A binder for this bacterial protein of the nuclear transport factor 2 family had to satisfy two kinds of surface at once. Much of the site was a sheet of strands lined with greasy and aromatic side chains, which reward close, water-excluding packing. Around it lay exposed strand backbone, polar groups and a positively charged arginine, all of which lose water when covered and need partners in return. The structures discussed here were computed, and so was the direction of every change in binding; none of it was confirmed by measurement.

Target sequence: MNPNPSKLRTRARQWGLLAACALALAACGSRTTRPDVAPTSPRLAPEEAVKQRALKRWDLLIERKFDEAYALLSPGYREVHPQDAYTKSMKDRPVQWTRVLFQGVECESDRCTVEIQVNAQFQMPVMRVGTVDALNVVTESWILSDGEWYLVPSTDR

Starting binder sequence: MEIEVELDDGIIEIESKQDGKDFQIRVKYKYYSLILRVTFDDDDTEKFLYYLLKIVKYVIKYFF

Predicted structure:
């Protein structure tokens, strides 16, 4: 005799309801449905969102896809720097970026600062030197505009 | 070897180390902090130094 155990059940089954038991017990957060709500792509925290876009932009620069990288620049910058001019200026640089390594990000309100280690190679013009390998940690300023993060290019060179 | 060059808007600090024909250069200027690795076609340090500032200026101009 195991009477009670099953009655747990009962649910009679639900004939009805167990529901009761049933997931509906949701009241308590039978949040099982919540899993499919666990939006596998929840909104990223600002730091993670900026990190992903900053690294994406550098991947595009390494691949020399400058038209695609242009789309990550702030709307204000793009209003004064046409894409064709930007792409040409980037193509004309005697640099090949080769690798990046994320260093950190700090966000405050609608602004983030990102630090990224960048490796590059330079071809010196007519030199007894061949290729120069360079490493630098760049600091980037990112702003939130219309729900998306954009790079504000530095004007200080 | 260590060199300082004073410019209108700051000081360039350059450290270099040599291993044969291979040179490693550390550059600090304003907020730049660069590490360069250069293989020269000669191990003559004085000849390399002739090109040193040209290399540094070129990289600074085009890296950023």
């Amino acid at each position: 005799m195991n009477p009670n155990p099953s009655k747990l059940r009962t649910r009679a089954r639900q004939w009805g309801l167990l529901a009761a038991c049933a997931l509906a017990l949701a009241a308590c957060g039978s949040r099982t449905t919540r899993p499919d709500v666990a939006p596998t792509s929840p909104r990223l925290a600002p730091e993670e969102a900026v990190k992903q876009r900053a690294l994406k932009r550098w991947d595009l620069l390494i691949e020399r896809k400058f038209d695609e990288a242009y789309a990550l620049l702030s709307p204000g910058y793009r209003e004064v720097h046409p894409q064709d001019a930007y792409t040409k200026s980037m193509k004309d640089r005697p640099v090949q970026w080769t690798r990046v390594l994320f260093q950190g990000v700090e966000c405050e309100s609608d602004r983030c600062t990102v630090e990224i280690q960048v490796n590059a190679q330079f071809q010196m013009p007519v030199m007894r030197v061949g290729t120069v390998d360079a490493l630098n940690v760049v600091t980037e300023s990112w702003i939130l505009s219309d729900g998306e993060w954009y790079l504000v290019p530095s004007t200080d060179r | 070897m260590e060199i300082e060059v004073e410019l209108d808007d700051g000081i360039i600090e350059i450290e270099s180390k040599q291993d044969g024909k291979d040179f490693q250069i550390r550059v600090k200027y304003k907020y730049y902090s660069l590490i360069l690795r250069v293989t020269f076609d000669d191990d003559d340090t004085e000849k390399f130094l002739y090109y040193l500032l040209k290399i540094v200026k070129y990289v600074i101009k085009y890296f950023f």

In the starting model, the binder laid a strand against the target, with I35 and R37 pairing through their backbones with the target's L135 and D133. L36 and V38 packed on the target's V132, and L34 on its N136. At the strand's end, D41 and D42 formed salt bridges with the target's R128. A helix supplied the greasy half: I55, Y58, V59, Y62 and above all F63, which sat among the target's V118, A120, F122, A134 and N136.

The first variant carried Y to F at position 32, F to G at position 40 and D to L at position 41. Its engagement with the target was predicted to fade, so the parent sequence stayed as it was. F40 had packed on the target's R128 and V129, and G40 barely reached them. L41 lost every steady contact with R128, including the salt bridge; a neutral side chain cannot replace that charge pairing, a likely part of the loss. F32 did gain packing on N136.

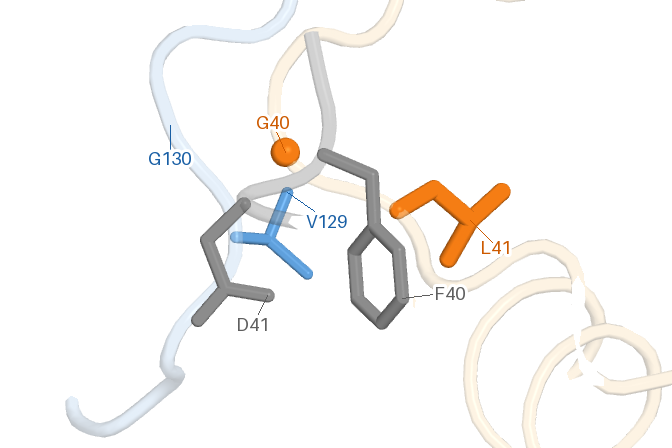
Close-up of F40G and D41L with the target's V129 and G130, old side chains in gray, new ones in orange and target residues in blue. Here and below, any dashes link polar atoms that lie close in one sampled model; the text goes by what most predictions agree on, which may be fewer bonds.

Next came D to L at position 42, K to R at position 47 and Y to Q at position 62. Predicted affinity, with the parent sequence as reference, decreased sharply, and the parent was kept. D42 had bridged to the target's R128, K47 had sat near that same arginine with like charge, and Y62 had packed on the target's P94 and F122. The model found no reliable placement for this variant. Losing an acid and an aromatic ring together may explain it, but the three mutations cannot be separated.

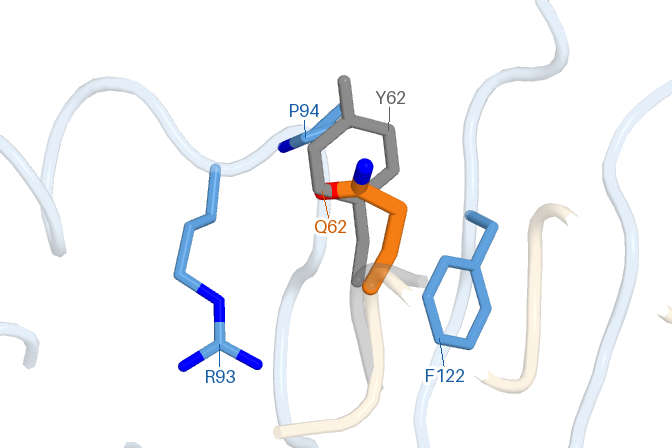
Close-up of Y62Q beside the target's R93, P94 and F122.

V to A at position 38 was tried alone. According to the structural model, it decreased binding to the target, and the parent sequence remained in place. V38 had packed on the target's V132; A38 only grazed V129, T131 and V132. The smaller side chain probably left greasy surface poorly covered. D41's packing and salt bridge with R128 also disappeared.

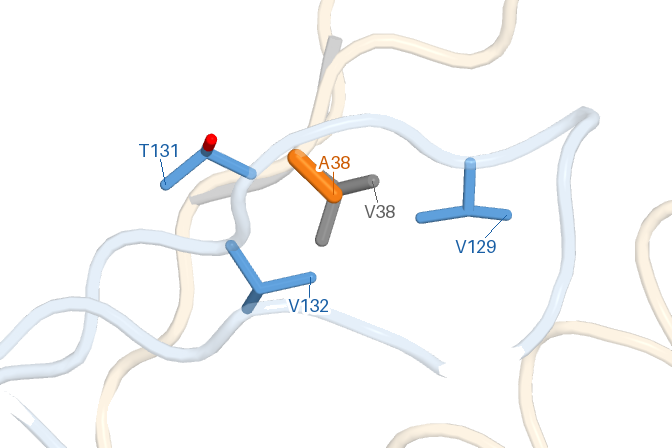
Close-up of V38A with the target's V129, T131 and V132.

The following variant combined R to K at position 37, D to E at position 41 and Y to H at position 51. Its predicted affinity turned out lower, and it was set aside. K37 kept the backbone pairing with the target's D133. E41 kept its backbone bond to R128 but lost the packing and the salt bridge, even though its charge was unchanged, so the longer acid may have fitted less well. H51 moved its packing from R128 to the target's V126.

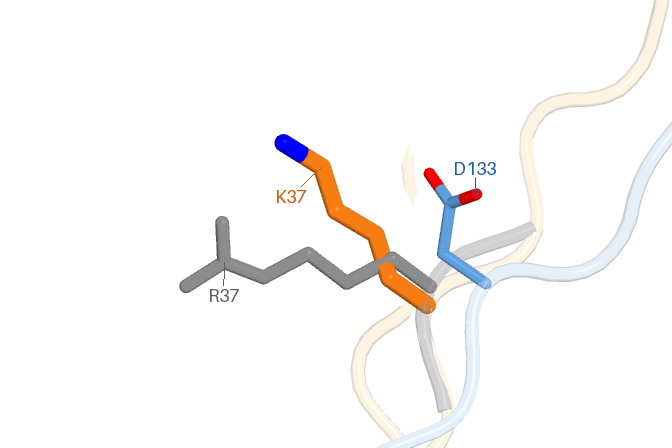
Close-up of R37K next to the target's D133.

With K to I at position 54, affinity was expected to decrease, and the parent sequence was retained. K54 had only brushed the target's M124, and I54 only brushed V126. Direct contacts at this helix position therefore explain little. The model also lost F40's packing and D41's salt bridge on R128, which suggests an indirect effect.

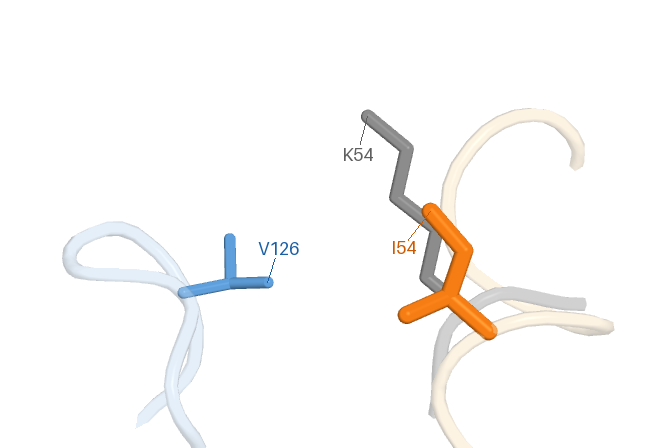
Close-up of K54I and the target's V126.

Another variant bore K to N at position 30, L to T at position 34 and L to Y at position 36. It was predicted to engage the target far less tightly than the parent sequence, which was kept. L34 had packed on the target's N136 and L36 on V132 and A134, while K30 had barely met D156. No dependable pose emerged. Replacing two greasy strand residues with more polar ones is a plausible cause, though the mutations were not tested apart.

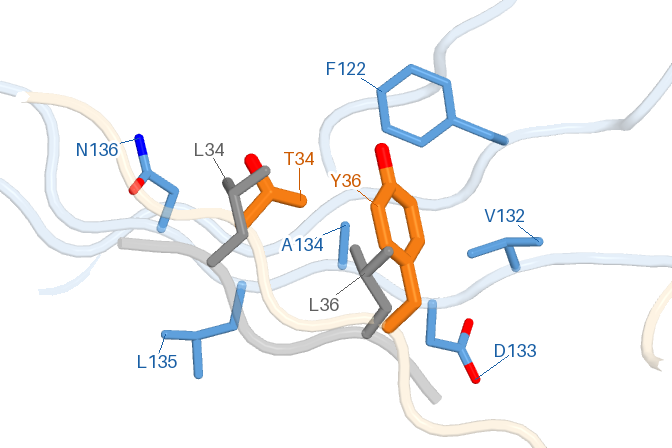
Close-up of L36Y and L34T with the target's F122, V132, D133, A134, L135 and N136.

D to K at position 41 was a cleaner test of charge. The variant's engagement with the target was predicted to fade, and the parent sequence stood. K41 preserved both the backbone pairing and the packing on the target's R128, but the salt bridge was gone. Two positive charges side by side most likely repelled each other. A new hydrogen bond from Y32 to the backbone of the target's R157 did not make up for it.

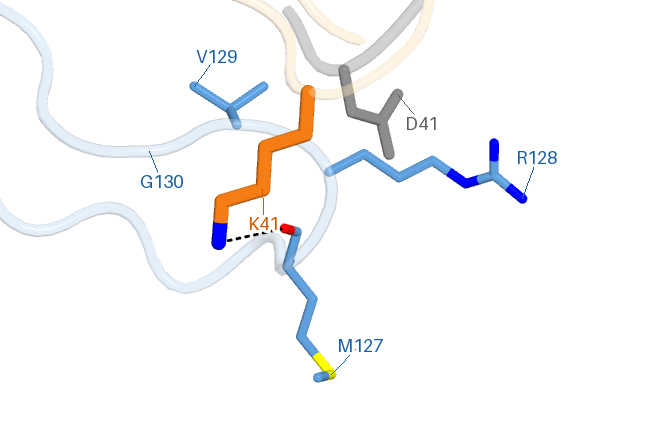
Close-up of D41K among the target's M127, R128, V129 and G130.

I to D at position 60 altered a helix residue with no steady target contact before or after. Predicted affinity nonetheless decreased relative to the parent sequence, which was carried on. R37 gained a salt bridge with the target's D133 and F64 gained packing on W58, yet F40 lost its packing on R128 and V129, and D41 its backbone bond to R128. The effect was presumably indirect.

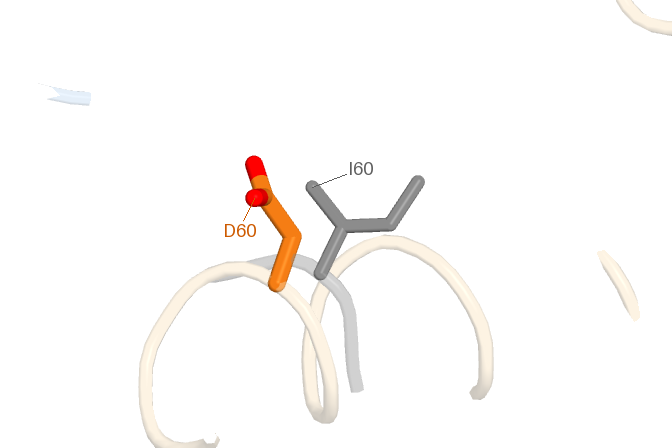
Close-up of I60D, with no target residue near enough to be drawn.

The next variant held L to F at position 34, K to Q at position 47 and Y to F at position 62. According to the structural model, the set decreased binding to the target, so the parent was unchanged. F34 still packed on the target's N136, and F62 still packed on P94 and F122. Q47 no longer sat near R128, while F40's packing and D41's salt bridge there were lost. Weaker engagement of that arginine may be the reason.

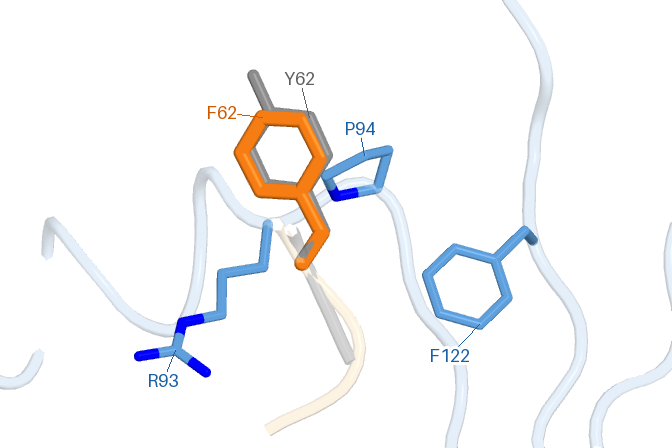
Close-up of Y62F with the target's R93, P94 and F122.

L to Y at position 34, Y to E at position 51 and F to Q at position 64 were then made together. Predicted binding affinity turned out higher, and this variant became the parent sequence. Y34 kept the packing on the target's N136, E51 left R128 to graze M127, and Q64 kept its backbone bond to R93 and its packing on V138. F63 added packing on L135 and V138. More polar side chains may suit the rim of this site, but no single mutation can claim the gain.

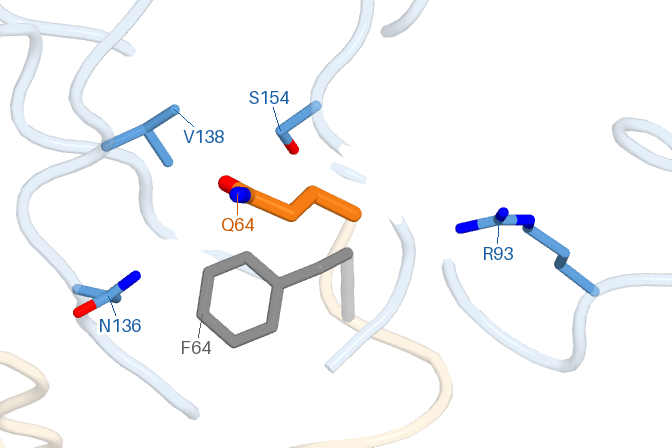
Close-up of F64Q beside the target's R93, N136, V138 and S154.

On that background, Y to Q at position 32 was tested alone. Affinity for the target was expected to increase, and the variant became the new parent. Y32 had made no steady target contact, whereas Q32 formed a hydrogen bond with the target's N136, and the backbone of neighboring S33 formed another. An amide side chain meeting a polar partner probably accounts for the improvement, despite lost packing of K54 and I55 on M127.

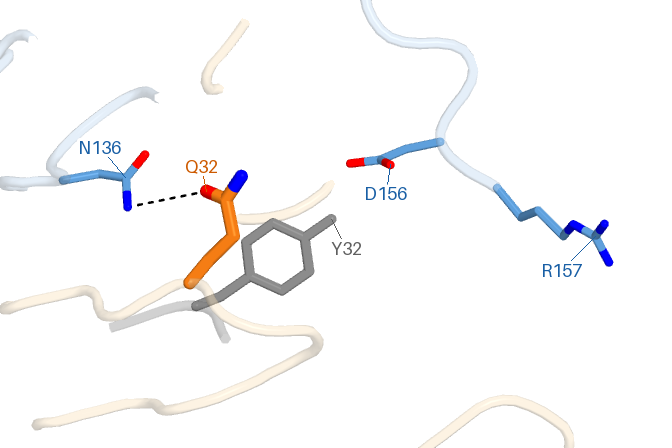
Close-up of Y32Q with the target's N136, D156 and R157.

The next set was V to I at position 38, T to Y at position 39 and Q to L at position 64. This variant was predicted to engage the target far less tightly than the parent sequence, which was kept. V38 had packed on the target's V129 and V132, T39 had touched its neighbors only lightly, and Q64 had packed on V138. No trustworthy pose was produced. Added bulk on the strand may have been hard to fit, but the cause remains unresolved.

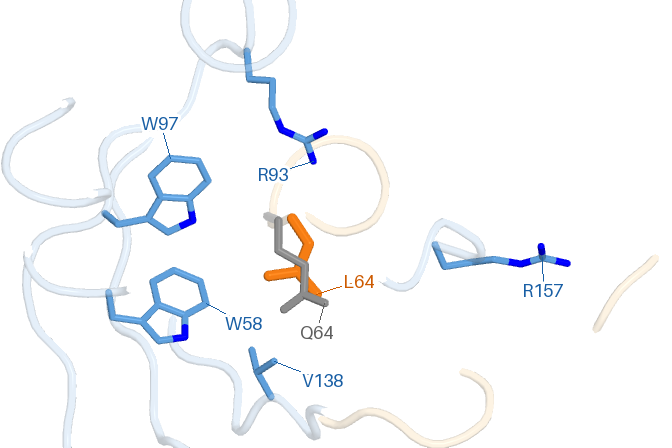
Close-up of Q64L around the target's W58, R93, W97, V138 and R157.

E to K at position 51, V to T at position 59 and F to Y at position 63 followed. The variant's engagement with the target was predicted to fade, and it was not adopted. K51 gained packing on the target's V126 and V129 and a hydrogen bond to the backbone of M127. Y63 kept F63's contacts and added hydrogen bonds. T59, however, barely touched F122, and the salt bridge from D41 to R128 vanished. A positive charge at position 51, near that arginine, is a likely drawback.

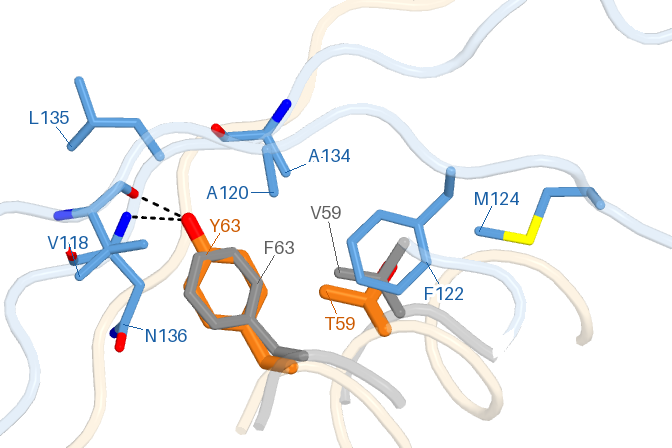
Close-up of F63Y and V59T with the target's V118, A120, F122, M124, A134, L135 and N136.

With Y to I at position 58, predicted affinity decreased relative to the parent sequence, which stayed in place. Y58 had packed on the target's P94, M124 and P125; I58 kept the last two and gained F122 but lost P94. Y62 also stopped packing on F122. Losing the broad aromatic ring may have weakened this greasy patch.

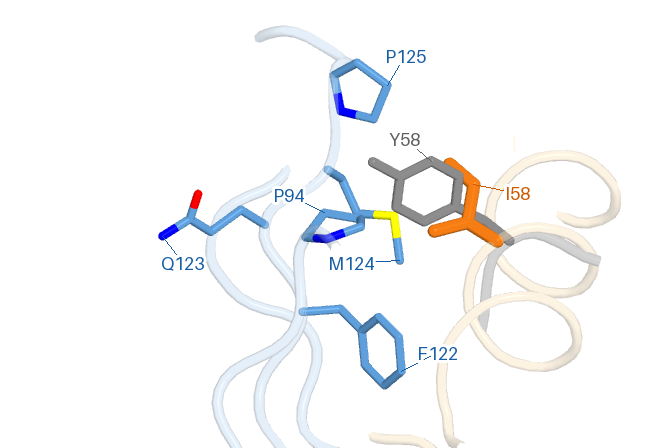
Close-up of Y58I with the target's P94, F122, Q123, M124 and P125.

L to F at position 36, R to E at position 37 and Y to M at position 62 came next. According to the structural model, they greatly decreased binding to the target, and the parent sequence was retained. L36 had packed on the target's A134, R37 had paired with D133, and Y62 had packed on R93, P94 and F122. The model gave no reliable pose. Placing an acid at position 37, near D133, could have brought repulsion, though the other two mutations may share the blame.

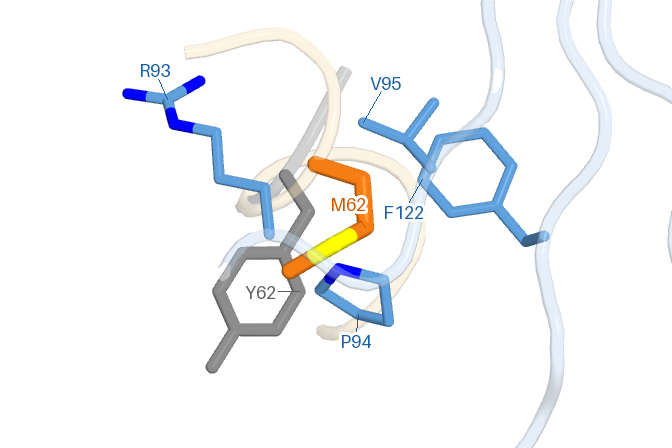
Close-up of Y62M with the target's R93, P94, V95 and F122.

A further variant carried Q to L at position 32, K to M at position 54 and Y to L at position 58. Its predicted binding affinity turned out much lower, so nothing was carried forward. L32 lost the hydrogen bond to the target's N136, which a greasy side chain cannot make, and L58 barely touched the patch that Y58 had covered. The whole binder shifted. E51 gained a salt bridge with R128, but D41 lost its backbone bond and packing there.

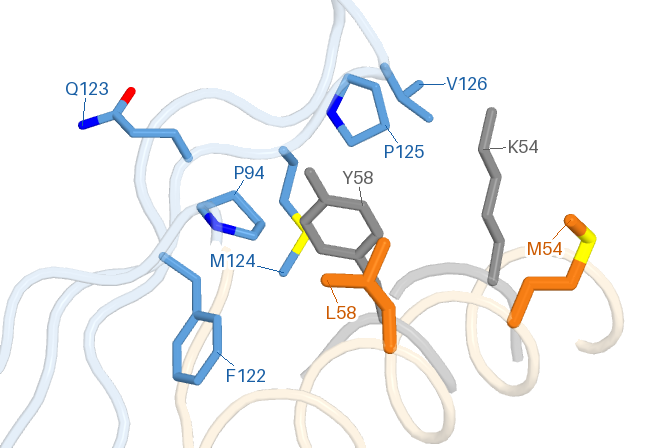
Close-up of Y58L and K54M with the target's P94, F122, Q123, M124, P125 and V126.

S to I at position 33, Y to S at position 58 and F to M at position 63 were tried together. Affinity was expected to stay about the same, and the parent sequence was kept. I33 retained its backbone bond to the target's N136. S58 made only faint contacts, while M63 kept most of F63's packing but lost V138. Perhaps greasy M63 and new packing by V59 on A134 offset the loss at position 58.

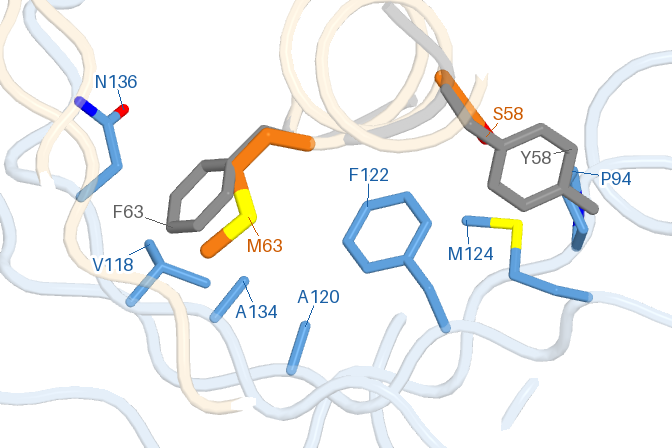
Close-up of F63M and Y58S with the target's P94, V118, A120, F122, M124, A134 and N136.

The last variant had M to S at position 1, Q to E at position 18 and F to R at position 48. It was predicted to engage the target more tightly than the parent sequence, and it replaced it. Positions 1 and 18 touched nothing on the target before or after. R48 came near the target's R128 with like charge, which should not help by itself. T39 gained hydrogen bonds with T131, but F40's packing and D41's salt bridge on R128 were lost. The contacts do not settle which mutation mattered.

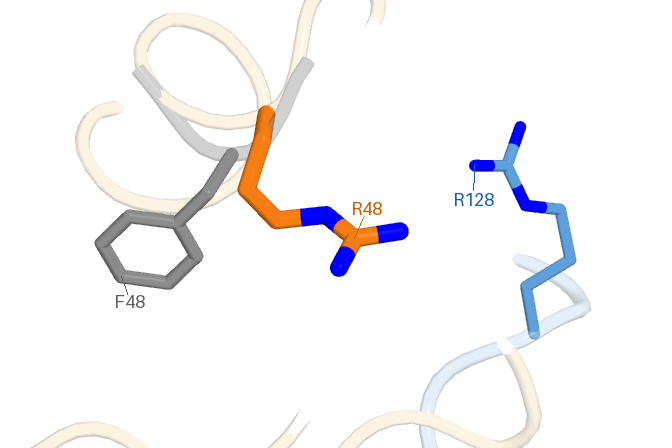
Close-up of F48R near the target's R128.

That variant was the best overall, with predicted binding far stronger than the starting design's.

Final binder sequence: SEIEVELDDGIIEIESKEDGKDFQIRVKYKYQSYILRVTFDDDDTEKRLYELLKIVKYVIKYFQ

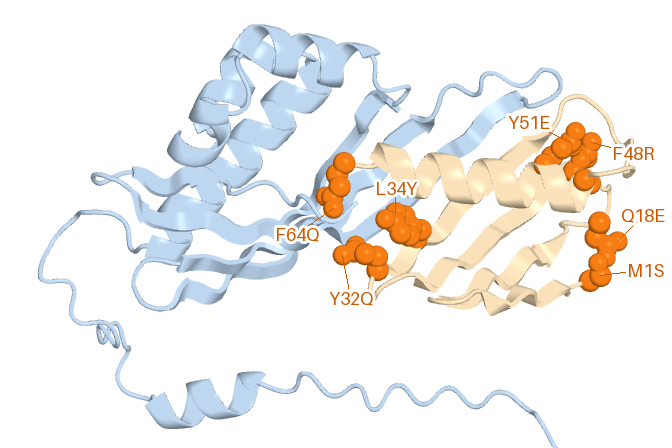
The whole final complex, with the target in pale blue, the binder in pale orange and the side chains that differ from the start as orange spheres.

Taken together, the predictions favored a binder that pairs its strand with the target's and packs a greasy helix beside it. In the final model, I35, R37, T39 and D41 carried the backbone pairing. V38 called for a medium-sized greasy side chain: alanine alone was worse, and isoleucine failed only in company. L36 is best left as leucine, although its aromatic replacements were never tested alone. Position 32 favored glutamine, which can bond to the target's N136, and tyrosine at position 34 belonged to a successful set.

Near the target's R128, the predictions favored acids. Lysine at position 41 was worse on its own, and D42 and E51 both bridged to that arginine in the final model. The bridge from D41 itself was not indispensable, since the final design lacked it.

On the helix, F63 filled the greasy center, though methionine was tolerated within one set. Y58 favored an aromatic ring over isoleucine, yet serine passed in that same set, so the preference is not absolute. Y62 and V59 are prudent to keep, on evidence from combined mutations only. At position 64, glutamine appeared in a better set and leucine in a failed one. What to avoid is a positive charge at position 41, a trimmed side chain at position 38, and the assumption that residues away from the target are free to change: I60D and K54I were both predicted to weaken binding with little or no direct contact to explain it.